User: The target is an antibiotic biosynthesis monooxygenase family protein from Streptomyces.

Target sequence: MTDDGITLIDAWEVPEDRIDESLARWRERVGLIHTAPGFRDARLHRGLHPESRLGLVNVAHWDSVEARDEALAHPAFTASAATAAGYATVHGGWYQVAAAFRTERIDAKVDDASIRSPLGIVPLQPFGTYTGSSKRW

Starting binder: SEDEEVVEALVRMFKIDLETLYKDLVKAGAFGGEKAGLYGALEEFMEEGLEQAIEELKAHGYDLAEESRERVKRRLRKIIEEILQ

In silico complex, binder last:
């Protein structure tokens, strides 16, 4: 297993009048899994353009696909996903970091030897994609 | 217990669904705002949704006990009453 883990990216076609409830549901479901082995973090992004068909984008980081699959197998997560009407369409897949860049910031009190660029390039890995209802969430 | 975690998950998620349906019904002027009609619609939604959720849990190998199912219904009926206050 690489230290880079995997990235799950889910894009949601959600009616505008369902955005707030989708945010609430996402918070509850992530609350069930954020302590699971292999969970790293998750961020749900709201689209800024009113014409955007994809109103929400979730970006989550896990140690592996298997770790996420195990977390989602818990009956409480199944229960949380089972209550939603299928009003959203989710397009998603798993990704691995292929290249990275970050800003270089230097605090005058920081030893220069402790500052390094996070720039890295990793080979692209084949990843699955999926489309489904928001109930998977 | 495992049932307790499932009951909590169901109640929390259905609460969101019920609050959303209530807002939609009020916005649409459903039942002229009469509480009895609104209660009936919310309860019907909850019972149908819970039945579907129980079947989905069974499909994933989890059979929620009857007493736990009744506990979910009882808690959700109280939530419906609170929504309609």
């Amino acid at each position: 297993m690489t230290d880079d883990g995997i990235t799950l990216i889910d894009a949601w076609e959600v009616p505008e009048d369902r955005i707030d409830e989708s945010l609430a549901r996402w918070r509850e479901r992530v609350g069930l899994i954020h302590t699971a082995p292999g969970f790293r973090d998750a961020r749900l992004h709201r689209g800024l353009h009113p014409e955007s068909r994809l109103g929400l984008v979730n970006v989550a980081h896990w140690d592996s696909v298997e770790a996420r699959d195990e977390a989602l197998a818990h009956p409480a997560f199944t229960a949380s996903a089972a209550t939603a009407a299928g009003y959203a369409t989710v397009h998603g897949g798993w990704y691995q970091v292929a290249a990275a860049f970050r800003t270089e910031r230097i605090d005058a009190k920081v030893d220069d030897a402790s500052i390094r660029s996070p720039l890295g390039i990793v080979p692209l890995q084949p990843f699955g994609t999926y489309t489904g209802s928001s109930k998977r969430w | 217990s495992e049932d307790e975690e499932v009951v909590e998950a169901l109640v929390r998620m259905f609460k969101i669904d019920l609050e959303t349906l209530y807002k939609d019904l009020v916005k649409a002027g459903a039942f002229g705002g009469e509480k009895a009609g609104l209660y009936g619609a919310l309860e019907e939604f909850m019972e149908e949704g819970l039945e579907q959720a129980i079947e989905e849990l069974k499909a994933h190998g989890y059979d929620l006990a009857e007493e736990s199912r009744e506990r979910v219904k009882r808690r959700l009926r109280k939530i419906i009453e609170e929504i309609l206050q």

Advisor: All structures and binding effects discussed here are computed predictions, not measurements.

User: The starting binder is the reference. Its A53, on helix 2, rests against target A82, and its loop residue Y62 against target P75. Say whether A53M with Y62M raises predicted binding.

Advisor: It doesn't; it lowers it sharply, and no reliable bound structure emerges. Methionine may crowd position 53, or target P75 may need the aromatic ring that stacks well on proline. The pair cannot separate these explanations.

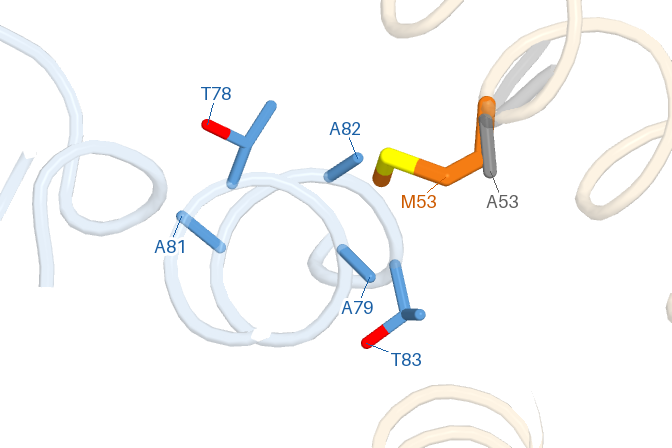
A53M is laid onto the reference pose near target A79, A82 and T83, with the old side chain gray, the new one orange and the target blue. In every panel, a dashed line is a polar contact in that particular model; the text follows the consensus of the predictions, so the two can differ.

User: Binder M13, on helix 1, touches target R25, E28, R29, S80 and T83. Predict the direction in which M13A shifts affinity.

Advisor: Upward; affinity likely rises, and this variant becomes the reference. Alanine touches only target T83, and binder T20 loses its hydrogen bond to target E21. Those losses don't explain a gain. Perhaps methionine fits awkwardly among these polar side chains, and removing it lets the helix settle.

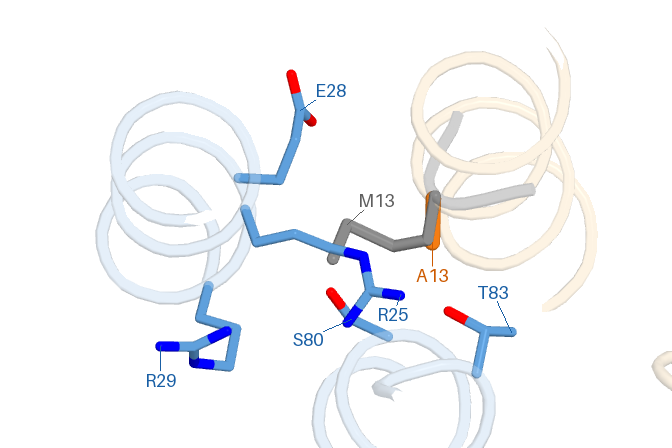
M13A is shown with target R25, E28, R29, S80 and T83.

User: Binder A9 sits against target A76, while L57 on helix 2 covers target P75, T78 and A79. If we make A9V and L57H, do we lose affinity?

Advisor: Yes, predicted affinity falls steeply, with no dependable pose. Histidine brings polarity to a largely nonpolar patch, and branched valine may be too wide for a close approach. Either could be responsible.

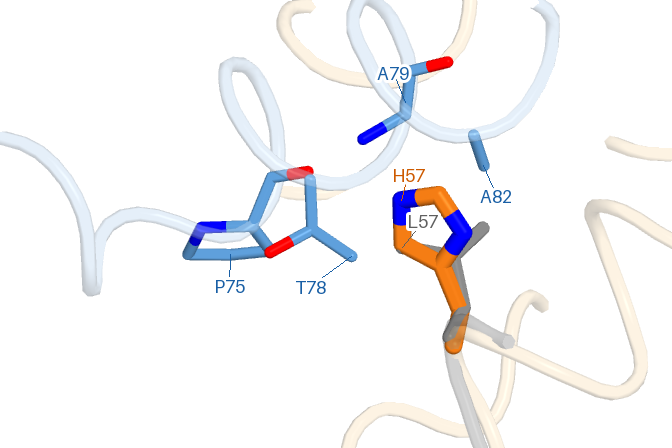
L57H is placed on the reference pose beside target P75, T78 and A79.

User: Binder V6 touches target P75. Binder D17 forms a salt bridge with target R25 and a hydrogen bond to T83, though it lies near the like-charged E21. Is the V6I, D17S variant a poorer binder than the reference?

Advisor: Yes, far poorer in the prediction, and its placement is uncertain. Serine removes the repulsion but also the salt bridge, which may matter more. The larger isoleucine could also contribute.

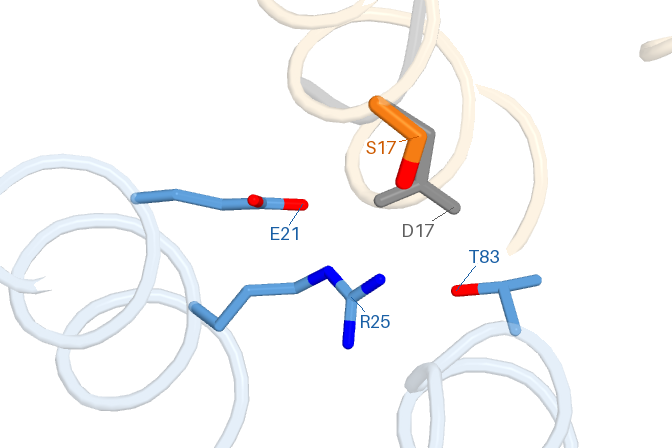
D17S is overlaid on the reference pose with target E21, R25 and T83.

User: Binder E5 hydrogen-bonds to target H74, and A53 now only grazes target A82 and T83. Say whether E5F with A53N raises binding.

Advisor: It doesn't; predicted binding drops heavily, leaving no trustworthy complex. The phenyl ring may be too bulky at position 5, or asparagine, a poor helix former, may unsettle helix 2.

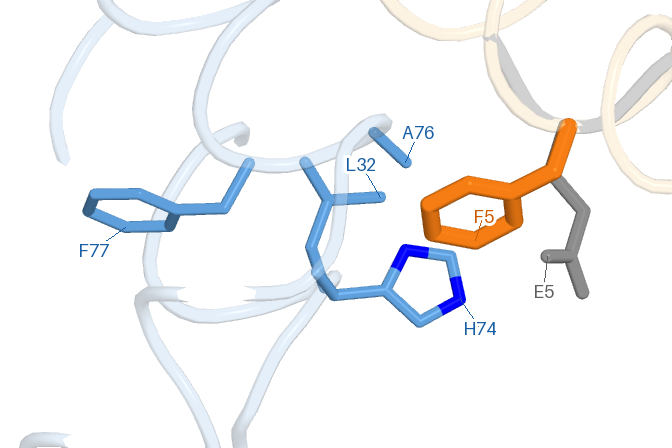
E5F is laid onto the reference pose near target L32, H74, A76 and F77.

User: Binder F14 leans on target T83, and D17 pairs with target R25 and T83. Predict how F14P with D17E shifts affinity.

Advisor: Downward; affinity likely drops a long way, and the binder finds no convincing position. Proline lacks the backbone hydrogen that a helix needs, making it a natural suspect. Glutamate keeps the charge, but its extra length may also spoil the fit.

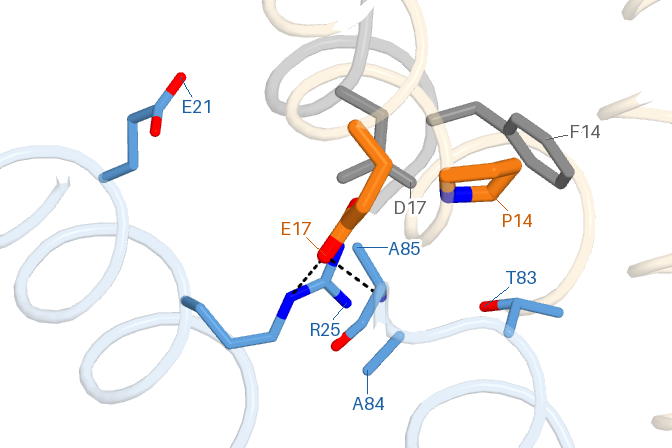
D17E and F14P are shown with target E21, R25 and T83.

User: Binder A13 contacts target T83, and A53 lightly brushes target A82 and T83. If we make A13Q and A53I, do we lose affinity?

Advisor: Yes, predicted affinity falls greatly, and the binding mode is unresolved. Both edits add bulk near the same stretch of target, so crowding is plausible. Every replacement of A53 so far has fared badly, though always alongside another edit.

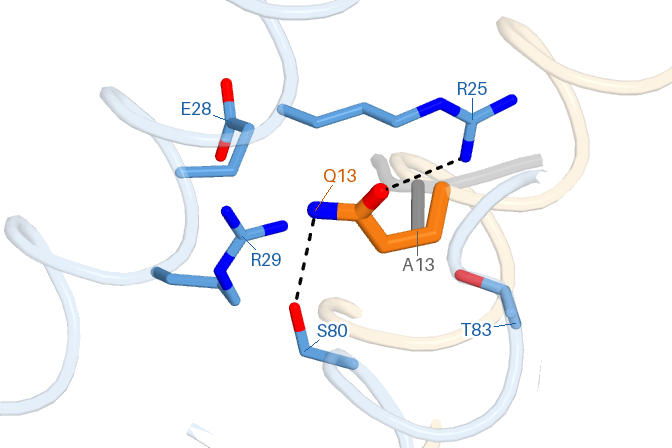
A13Q is shown among target R25, E28, R29, S80 and T83.

User: Binder A9 and L10 lie against target A76 and A79, respectively. Is the A9V, L10Y variant a poorer binder than the reference?

Advisor: Yes, it is predicted to be much poorer, with no credible docked structure. Target alanines let a partner helix come close, and larger side chains could hold it away. A9V appears in another poor variant too, but neither isolates it.

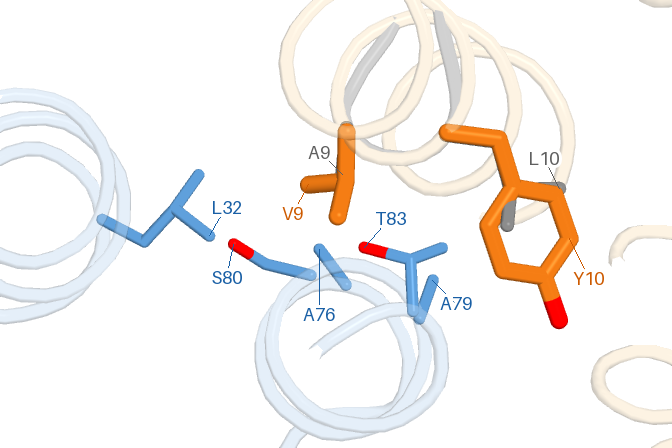
A9V and L10Y are placed on the reference pose near target A76, A79 and S80.

User: Binder E56, on helix 2, packs against target A82. Say whether E56R raises binding.

Advisor: It doesn't; it lowers predicted binding. Arginine still reaches target A82, but brings a positive charge close to target R136. That repulsion probably accounts for the loss and suggests why glutamate suits this spot.

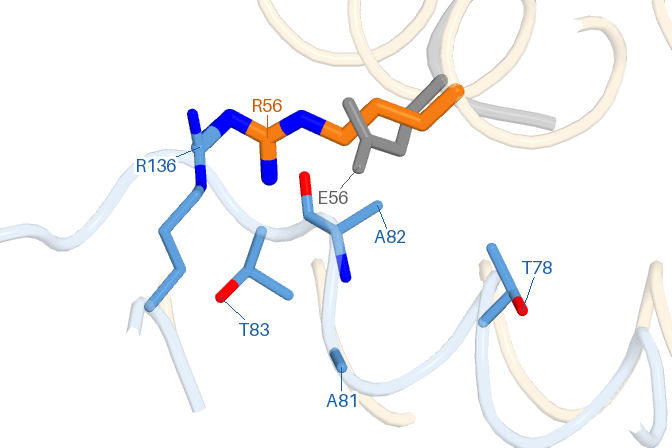
E56R is shown with target A82, T83 and R136.

User: Binder E5 has its hydrogen bond to target H74, and T20 touches target E21. Predict the direction in which E5A with T20A shifts affinity.

Advisor: Upward; affinity likely rises, so both edits enter the reference. Binder A5 just skims target A76, while A20 keeps the contact with target E21. The hydrogen bond therefore seems dispensable. The contacts offer no clear reason for the gain, though alanine's strong helix preference could steady helix 1 at either site.

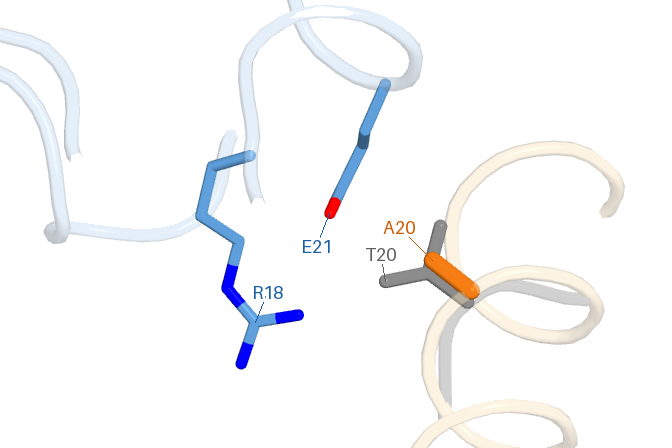
T20A is shown beside target R18 and E21.

User: Binder E2 rests on target P75, while Q85, at the binder's C-terminus, has no lasting target contact. If we make E2L and Q85A, do we lose affinity?

Advisor: No, we are predicted to gain it, and the reference takes both edits. Leucine lies against target H74 as well as P75, while binder A85 still makes no consistent contact. Binder A9 also picks up target S80, and binder I16 picks up target E21. A nonpolar side chain covering two rings is an attractive explanation, but an indirect effect of Q85A remains possible.

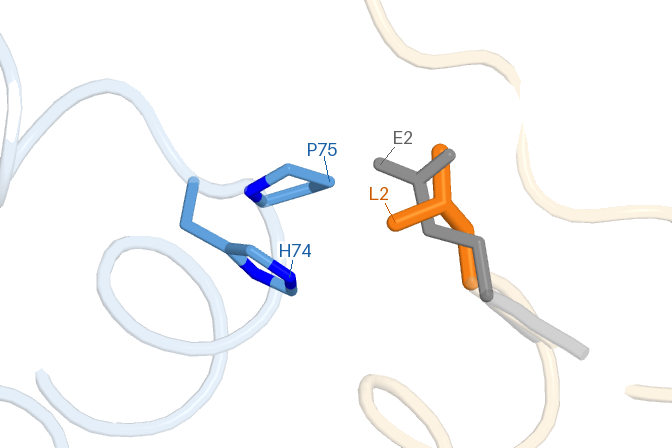
E2L is shown against target H74 and P75.

User: Binder L10 meets target A79, and L57 spans target P75, T78 and A79. Is the L10T, L57E variant a poorer binder than the reference?

Advisor: Yes, a far poorer one by prediction, without a well-defined pose. Both leucines around target A79 give way to polar residues. That probably strips the patch of its hydrophobic cover, and may bury an unpaired charge.

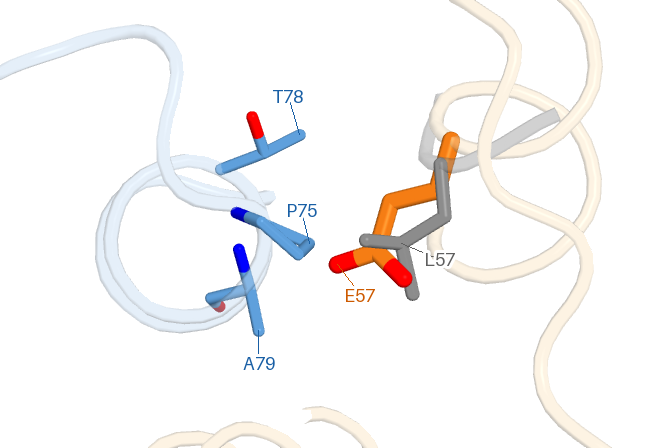
L57E is overlaid on the reference pose with target P75, T78 and A79.

User: Binder F14 now has only a glancing contact with target T83. Binder E56 touches target A82 and hydrogen-bonds to the backbone of T83. Say whether F14S with E56Y raises binding.

Advisor: It doesn't; predicted binding is much weaker. Serine still grazes target T83, and tyrosine lies on target T78 and A82 without the hydrogen bond. Binder R12 loses a salt bridge to target E28, and the contacts of binder A9 with target S80 and binder I16 with target E21 disappear. These scattered losses suggest that helix 1 shifts, perhaps because F14 supports the binder's fold. Losing the glutamate may hurt as well.

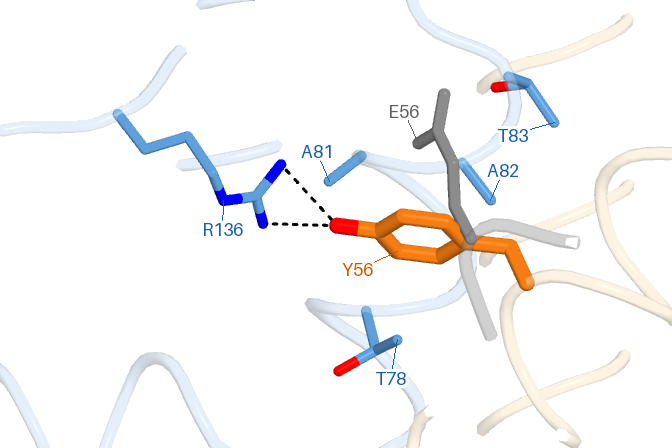
E56Y is shown near target T78, A82, T83 and R136.

User: Binder L10 presses on target A79. Predict the direction in which L10A shifts affinity.

Advisor: Downward; affinity likely drops. Alanine hardly reaches target A79, and neighbouring binder A9 loses target S80. This lone edit suggests that leucine supplies useful nonpolar bulk, consistent with the poor variants carrying threonine or tyrosine here.

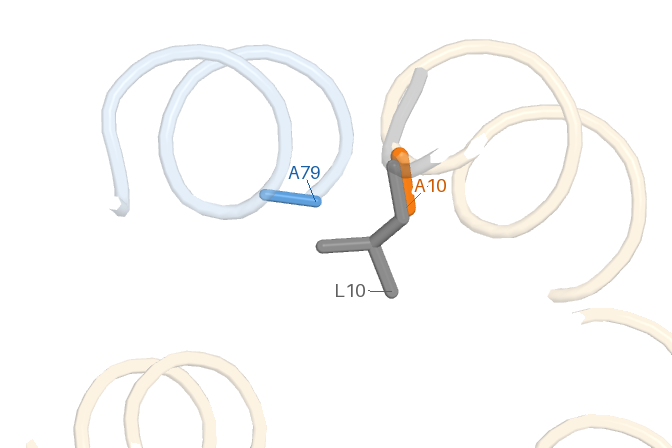
L10A is shown facing target A79.

User: Binder A5 sits at the fringe of target H74 and A76, and H60 on helix 2 contacts target T78. If we make A5M and H60F, do we lose affinity?

Advisor: Yes, predicted affinity falls. Methionine reaches target H74 and phenylalanine touches target A73 and T78, but binder I16 loses target E21. Added bulk at this end may tilt the binder away at the other, although the contacts don't settle the cause.

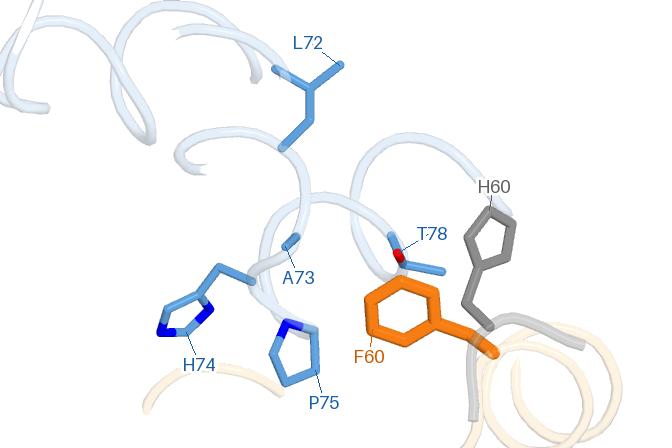
H60F is shown with target A73, H74, P75 and T78.

User: Binder E56 engages target A82 and the T83 backbone, beside L57 on target P75, T78 and A79. Is the E56A, L57E variant a poorer binder than the reference?

Advisor: Yes, it is expected to be far poorer, and no reliable pose is found. Moving the negative charge one position along gives up the hydrogen-bonding side chain and puts a carboxylate at a mostly nonpolar site. Either could be costly.

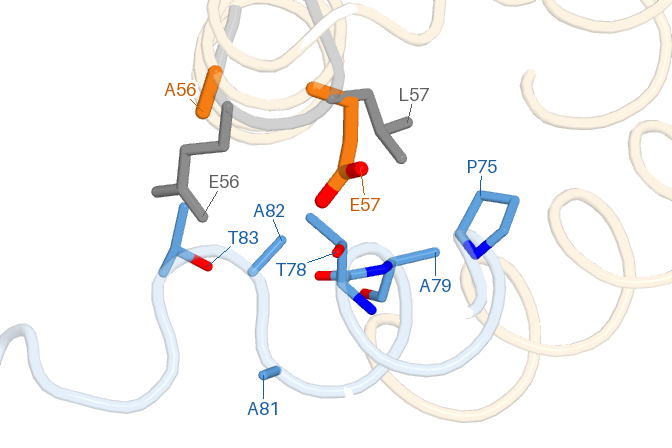
E56A and L57E are laid onto the reference pose near target P75, T78, A79, A82 and T83.

User: Which design is best overall, and what does this target want from a binder?

Advisor: The best carries E2L, E5A, M13A, T20A and Q85A. It is predicted to bind far better than the start, with a confidently modelled interface.

Final binder: SLDEAVVEALVRAFKIDLEALYKDLVKAGAFGGEKAGLYGALEEFMEEGLEQAIEELKAHGYDLAEESRERVKRRLRKIIEEILA

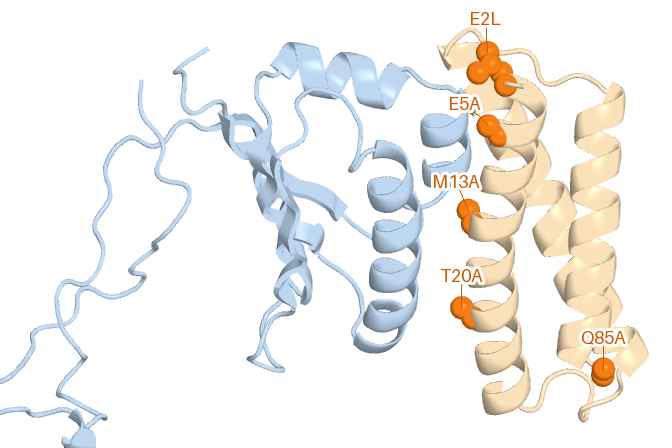
The final complex shows the target in pale blue and the binder in pale orange, with side chains that differ from the start as orange spheres.

The predictions favor close, mostly nonpolar packing along the target helix from P75 to S80. Binder L2, V6 and Y62 gather around target P75, L10 covers A79, L57 spans P75, T78 and A79, and H60 rests on T78. They also favor alanine at binder positions 5, 9, 13, 20 and 53, with direct evidence only at 13.

On the target's charged helix, the modelled binder pairs R12 with target E28, D17 with target R25 and D24 with target R18, while I16 lies across target E21, A24 and R25. Binder position 56 prefers glutamate, which hydrogen-bonds to the target T83 backbone.

The clearest things to avoid are a positive charge at binder position 56 and trimming L10 to alanine. Paired edits also caution against polar residues at 57, extra bulk at the alanine sites, and replacing F14 or D17.